The target was a TusA-related sulfurtransferase: MADRVLDYSGLKCPYPILKLSAQYPQFKQGEIIEVIGDCPTFEKDIKAWCQKLGKPILNIEKQGNKLKVTIRI

The starting nanobody, numbered sequentially along its chain, was: QVQLVESGGGLVQAGGSLRLSCAASGRIGSRWSMGWFRRAPGKEREFVATISGSGYFTFYTDSVKGRFTISRDHAKNTVSLQMNSLRPEDTAVYYCAAIDLNLYLDSKDFEFYWGQGTRVTVSA

Structure prediction before any mutation:
């Protein structure tokens, strides 16, 4: 159901959130995105990102050593 | 081609402050991230702080949070690092970076452009 899947696994922190921040202007209001990461502070960083922008997290799912976070833009 | 020139390094006593500046030339647009990295003697270069292209998002390594502030002046095409409450462990060569994050959604390839570095020494 996601409009975009952003697989940032393998990237060191904070590069997943840096890349998400750079790509964010391309997304439309109301889009549902899935963001995948596996670096140590990824969950903390993406939660802070969503809080700062007022974007709800719809789901957080562990996939092995990766985390998939579903966000409404 | 991107050119980066750092300034503001020097010698300071513990508890003191320094402000590093980095002037960027070439095609640095608002979508490029910029940041500061440092290399302490005998160690690998480590992330210190970054600022998004818009300036809205900043990120800091845990050891500098609350003490260092990264900022960006889009009109002058500069990025700055205000370093307060300096400690001897902050001694390093500090490098400015411009980061082309490659806006293809599937890409994990980044290009880093580095300055020559500016030395910061914090004495006890």
């Amino acid at each position: 159901m996601a409009d975009r899947v952003l697989d940032y696994s393998g990237l060191k922190c904070p590069y997943p959130i840096l890349k998400l921040s750079a790509q964010y202007p391309q997304f439309k209001q109301g889009e549902i995105i899935e963001v995948i990461g596996d670096c140590p502070t990824f969950e903390k960083d993406i939660k802070a990102w969503c809080q700062k922008l007022g974007k709800p997290i719809l789901n957080i799912e562990k996939q092995g050593n990766k985390l998939k976070v579903t966000i409404r833009i | 081609q991107v050119q980066l020139v750092e300034s503001g390094g020097g010698l300071v006593q513990a508890g003191g402050s320094l402000r590093l500046s980095c002037a960027a030339s070439g095609r640095i647009g608002s979508r490029w991230s910029m940041g500061w990295f440092r290399r302490a003697p005998g160690k690998e270069r480590e992330f210190v702080a970054t600022i998004s292209g818009s300036g809205y998002f900043t990120f800091y390594t845990d050891s500098v949070k609350g003490r260092f502030t990264i900022s960006r002046d889009h009109a002058k095409n500069t990025v700055s690092l205000q370093m307060n409450s300096l400690r001897p462990e902050d001694t390093a060569v500090y490098y400015c970076a411009a980061i082309d994050l490659n806006l293809y959604l599937d890409s994990k390839d980044f290009e880093f452009y580095w300055g020559q570095g500016t030395r910061v020494t914090v004495s006890a």

All structures and effects on binding here were computed rather than measured, and may be mistaken.

The first design carried L103F in CDR3 and scored about level with the start, which remained the incumbent. The leucine had rested on target A22, with a backbone hydrogen bond to Q23. Phenylalanine gave up the packing but kept that bond and added another to target Q26, apparently an even trade.

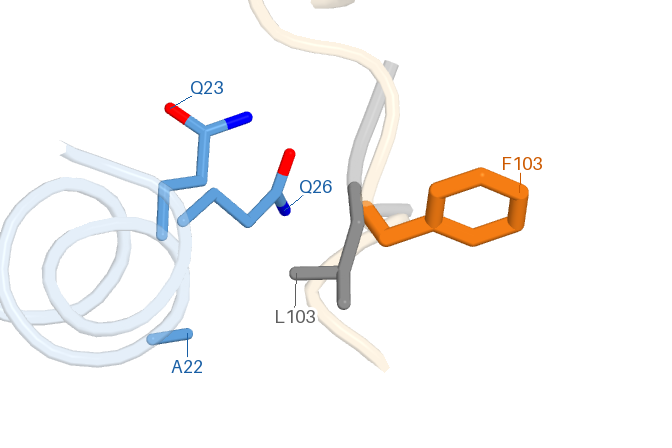
L103F beside target A22, Q23 and Q26, with the old side chain gray, the new one orange and target residues blue. Throughout, dashed lines are the polar contacts of just the one model drawn; the text follows the consensus of the predictions, so the two can differ.

With Y56L in CDR2, computed binding went up sharply. The tyrosine had lain against target K52 and L53 and made a backbone hydrogen bond to K52. Leucine kept only the K52 packing, and the binder's L105 and K108 each lost a contact too. These losses did not explain so large a gain. Y56L was carried forward in the new incumbent.

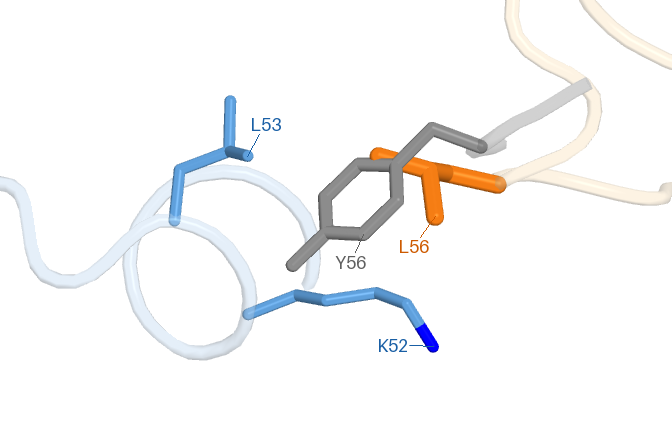
Y56L with target K52 and L53.

The next design combined S52T, K108W and F112V and was predicted to be harmless, leaving the incumbent in place. Binder position 52 still only grazed target L18 and S21. Tryptophan kept the lysine's contact with target L11 but lost those with Y8 and the S9 backbone, while valine still reached Y15. New packing by the binder's framework on target C13, P14 and Y15 may have balanced the losses.

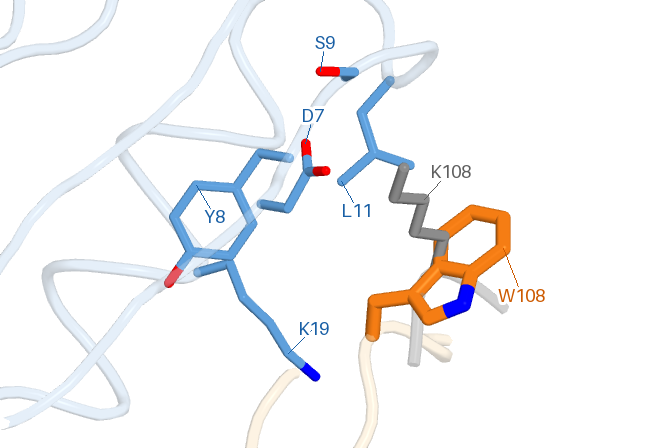
K108W among target D7, Y8, S9, L11 and K19.

F57T, in CDR2, underperformed badly in silico. The phenylalanine had nestled against W49, K52 and L53 on a target helix, and with threonine the nanobody could not be placed reliably. A small polar side chain was probably unable to cover that patch, formed by an aromatic ring, a leucine and the hydrocarbon stem of a lysine.

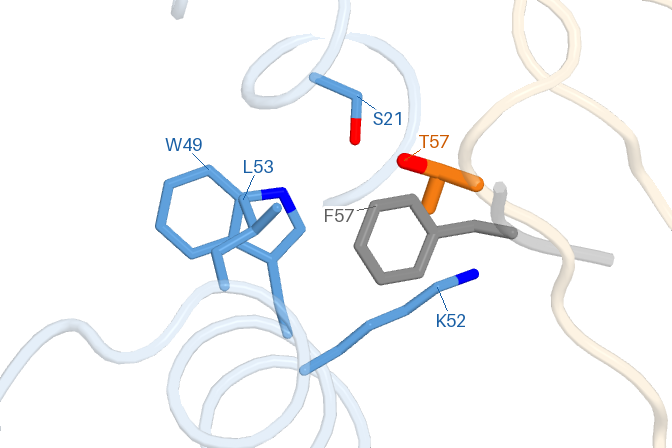
F57T with target S21, W49, K52 and L53.

F112V on its own was inferior by the score. Both side chains met target Y15, and other contacts shifted in both directions, so the cause was uncertain. Valine may have offered the tyrosine less surface than a ring did. The result also suggested that S52T, K108W or both had earlier compensated for this edit.

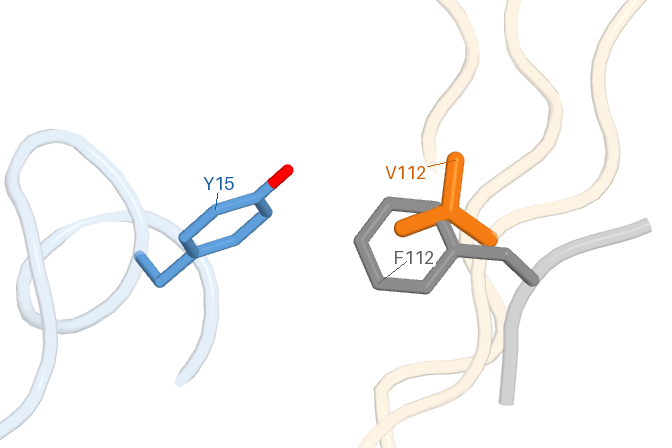
F112V next to target Y15.

F112L put a longer aliphatic side chain at the same CDR3 position, and computed binding went down. Unlike phenylalanine, leucine held no consistent contact with target Y15, and the binder's L101 and L103 came away from target A22. Together, the two single edits suggested that an aromatic ring was the better partner for that tyrosine.

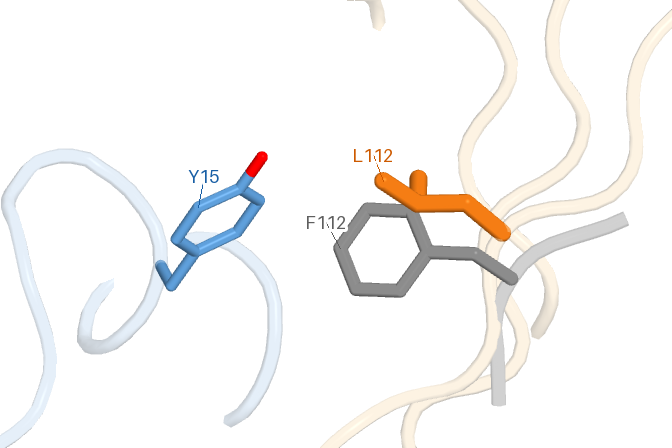
F112L next to target Y15.

L101E, also in CDR3, was predicted to be very harmful. The leucine had sat on target L18 and A22 while its backbone hydrogen-bonded to K19. The glutamate design gave no trustworthy arrangement of the complex. A likely reason was the cost of stripping water from a charged group over a nonpolar patch, even with a lysine nearby.

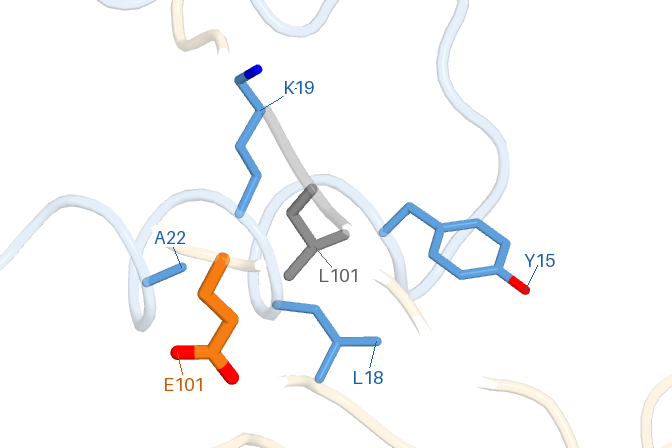
L101E laid onto the earlier design's pose, with target Y15, L18, K19 and A22.

A design with L101P, Y104N and F110I outperformed the incumbent in silico. The nanobody shifted on the target, and position 101 left target L18, K19 and A22 for packing on P25 and a backbone hydrogen bond to Q26. Asparagine lost the tyrosine's backbone bond to target K19, and isoleucine kept Y15 and K19 but let go of L11. No single edit could be credited from this comparison, and all three joined Y56L in the new incumbent.

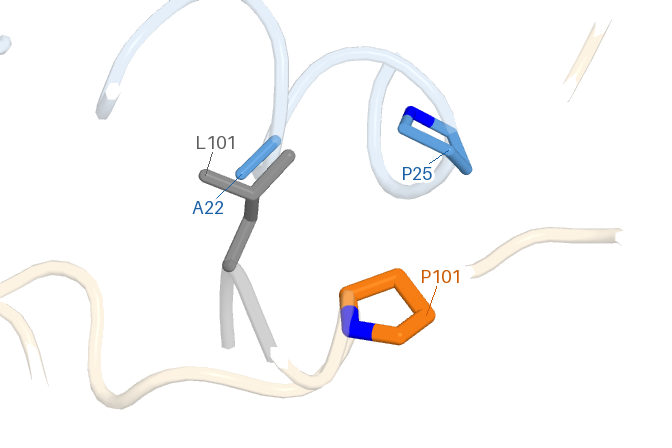
L101P with target A22 and P25, the old binder laid onto the new pose.

L56R, F57L and L105Y together were far inferior by the score. Position 56 stayed at the fringe of target K52 and L53. At 57, leucine lost target I17 and S21 while picking up L53. Tyrosine at 105 added hydrogen bonds to target R4 and Q26 and packing on L6 and F27, so richer contacts at one position did not ensure a better design. Losing the ring at 57 was a plausible cause, though not an isolated one.

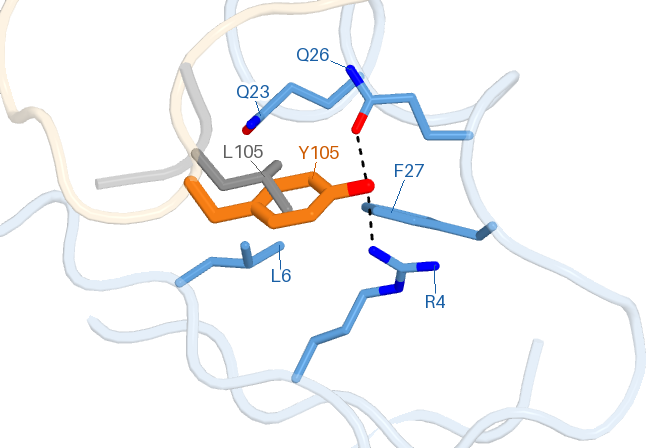
L105Y among target R4, L6, Q23, Q26 and F27.

R31S, in CDR1, left computed binding essentially unchanged. Arginine had donated a hydrogen bond to the backbone of target P25, which the short serine hardly reached. That bond seemed to be worth little, perhaps because water could replace it. The incumbent kept its arginine.

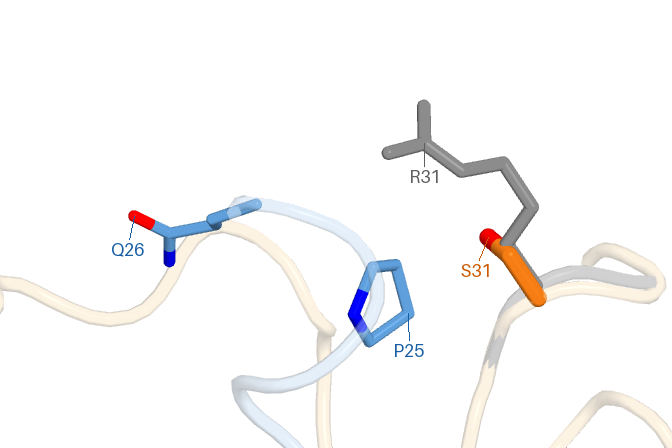
R31S near target P25 and Q26.

N104D was predicted to be harmless, but no improvement. Asparagine and aspartate are nearly the same shape, and both merely brushed target K19 and Q23. The added negative charge presumably lay too far out of the interface to profit from the lysine.

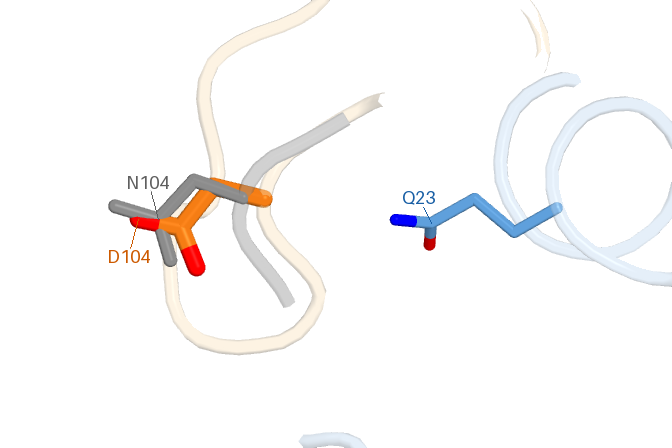
N104D near target Q23.

The S107M design tied with the incumbent in silico and was not retained. Either residue hydrogen-bonded to target K19 through its backbone, which probably explained why the side chain mattered so little. Nearby, another backbone bond to that lysine passed from the binder's D109 to its K108.

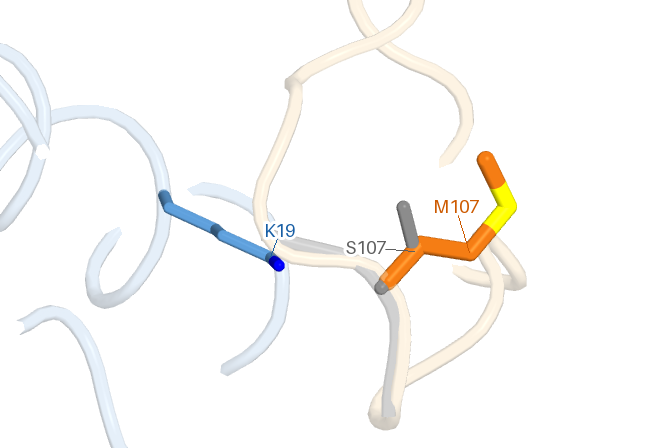
S107M with target K19.

Computed binding went down steeply with F57L, N104S and K108N. Where phenylalanine had spanned target I17, S21, W49 and K52, leucine met only L53. Position 104 remained peripheral. Asparagine at 108 kept the bond to the target's S9 backbone, but lost the other S9 bond and exchanged D7 for L11. The shrunken footprint at 57 was again a suspect, especially as the binder's neighboring F59 lost target P14 and D45.

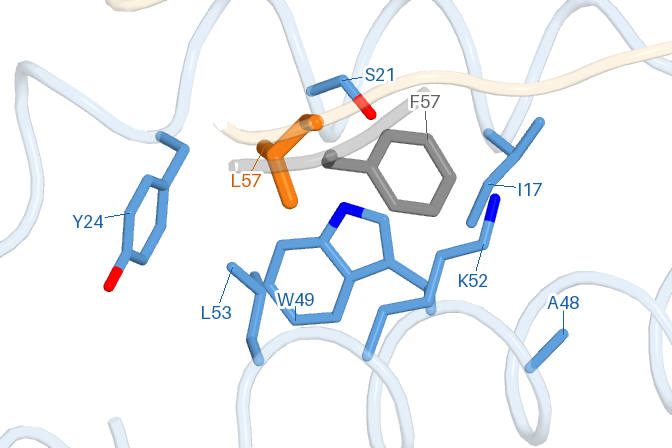
F57L among target I17, S21, Y24, A48, W49, K52 and L53.

S33F, L103R and K108T made a design that underperformed by a wide margin in silico. The new ring in CDR1 added target S21 to the existing A22 contact. However, arginine at 103 lost the packing on target Q23 and the backbone bond to Q26, and threonine at 108 lost its hold on target D7 and S9. Loosening CDR3 in two places could have been responsible, as could the added bulk at 33.

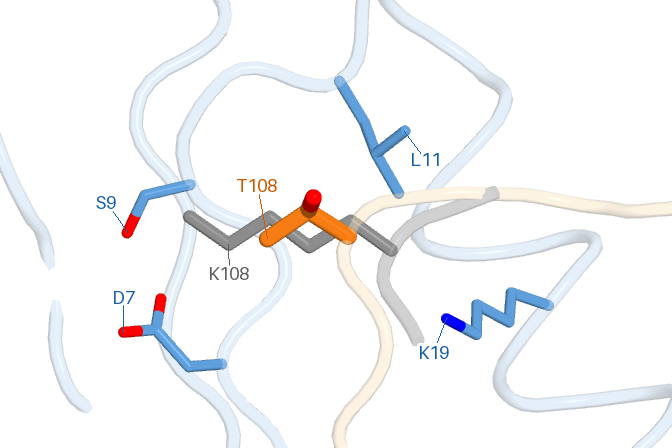
K108T with target D7, S9, L11 and K19.

P101Q alone was predicted to be strongly harmful. Proline's contacts with target P25 and Q26 disappeared, and glutamine leaned only on K19. The binder's L103 also lost its backbone bond to target Q26. Since glutamine is uncharged, this result and the earlier glutamate suggested that the position disfavored polar side chains more generally.

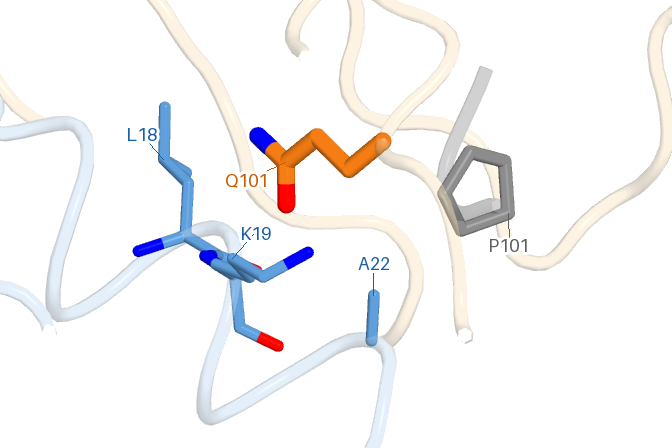
P101Q with target L18, K19 and A22, the old binder laid onto the new pose.

The combination of S33T, F57L and D109I was greatly inferior by the score. Threonine preserved the contact with target A22, whereas leucine again lost target I17 and S21, and position 109 lost its backbone bond to target K19. F57L was never tested alone, but every design lacking that phenylalanine had fared very poorly, which pointed to a need for the ring beyond simple hydrophobicity.

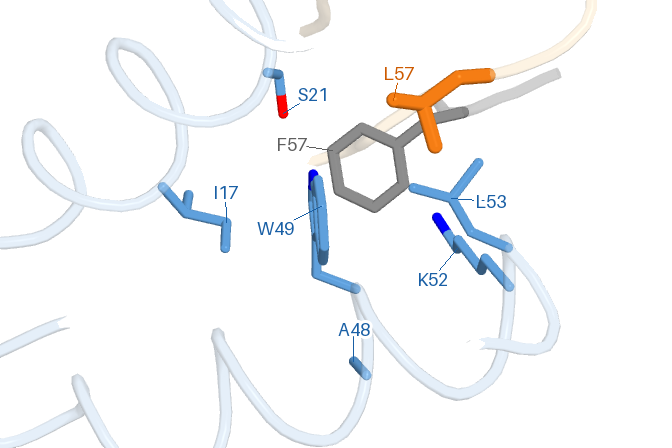
F57L among target I17, S21, A48, W49, K52 and L53.

P101L restored the starting residue and was superior by the score. Leucine left target P25 and Q26 to settle on L18, K19 and A22, regaining the backbone bond to K19. The binder's F59 and I99 also gained target L18 and Y15, respectively, although some other packing was lost. Leucine seemed the better fit to this helix face, implying that the earlier three-edit gain had come from Y104N, F110I or both. This design became the incumbent.

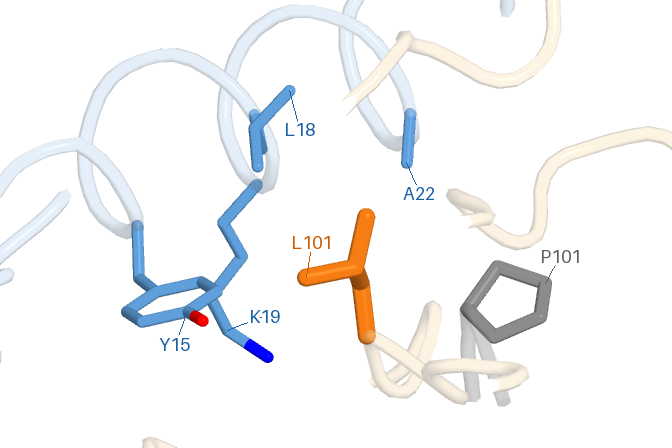
P101L with target Y15, L18, K19 and A22, the old binder laid onto the new pose.

With R31L, I99T and L105P, computed binding went down. Position 31 largely withdrew from target A22 and P25, and threonine at 99 no longer held target Y15. Proline at 105 made a backbone bond to target K19 but abandoned the packing on R4, Q23 and F27. Each edit removed packing, and new contacts from the binder's N102 and K108 apparently fell short of replacing it.

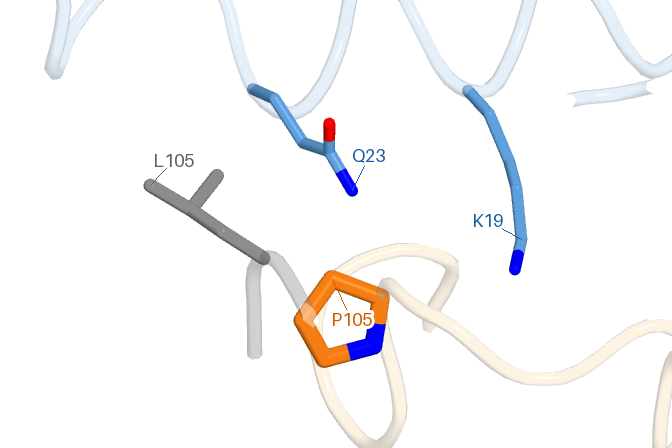
L105P with target K19 and Q23, the old binder laid onto the new pose.

A design carrying R31S, N102G and L103T performed on a par with the incumbent in silico and did not replace it. Serine kept target A22 but lost P25. Glycine retained the backbone bond to target Q23 but not K19, and threonine retained the one to Q26 while leaving A22. This stretch of CDR3 appeared to work mainly through its backbone.

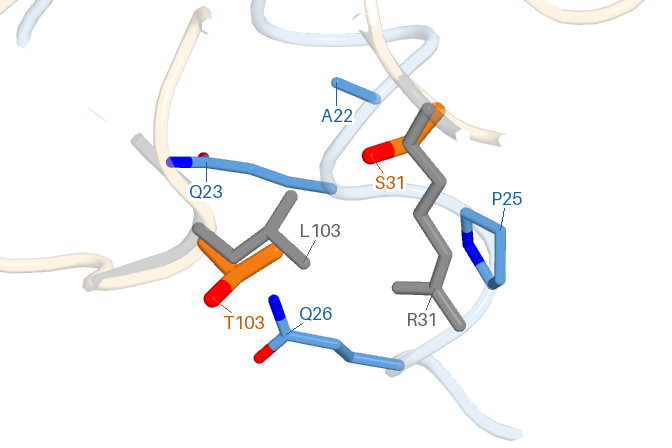
L103T and R31S with target A22, Q23, P25 and Q26.

The best design overall was the incumbent established by P101L. It differed from the start by Y56L, Y104N and F110I, was far superior to it by the score, and had a confidently modelled interface.

Its sequence was: QVQLVESGGGLVQAGGSLRLSCAASGRIGSRWSMGWFRRAPGKEREFVATISGSGLFTFYTDSVKGRFTISRDHAKNTVSLQMNSLRPEDTAVYYCAAIDLNLNLDSKDIEFYWGQGTRVTVSA

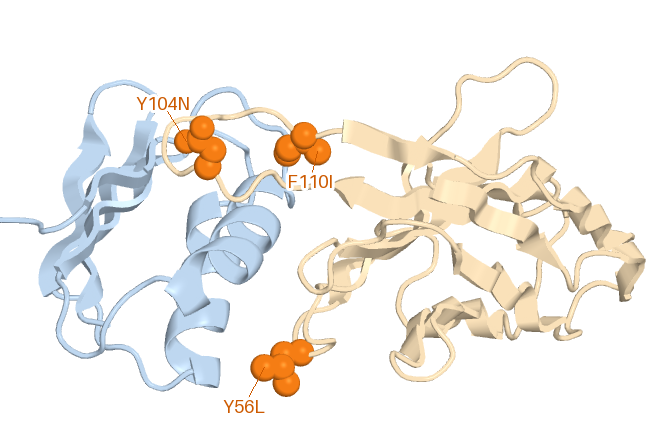
The whole final complex, with the target pale blue, the binder pale orange and the side chains that differ from the start as orange spheres.

For this target, the predictions favored a binder with nonpolar anchors on the helices. The best supported were an aromatic F57 against target W49, K52 and L53, a leucine at 101 against target L18, K19 and A22, and an aromatic F112 against target Y15. Leucine was strongly preferred to tyrosine at binder position 56, for reasons the contacts left open, and N104 with I110 was favored as a pair over the original aromatics.

Around those anchors, the best model laid the CDR3 backbone along target K19, Q23 and Q26. It also set the binder's F59 on target P14, I17 and L18, its L105 on target R4, Q23 and F27, and its K108 on target D7 and S9, though none of these three was tested alone. Binder positions 31, 102, 103, 104 and 107 each tolerated at least one substitution. The predictions argued against polar or charged residues at 101, against giving up the rings at 57 and 112, and against stripping several supporting contacts at once.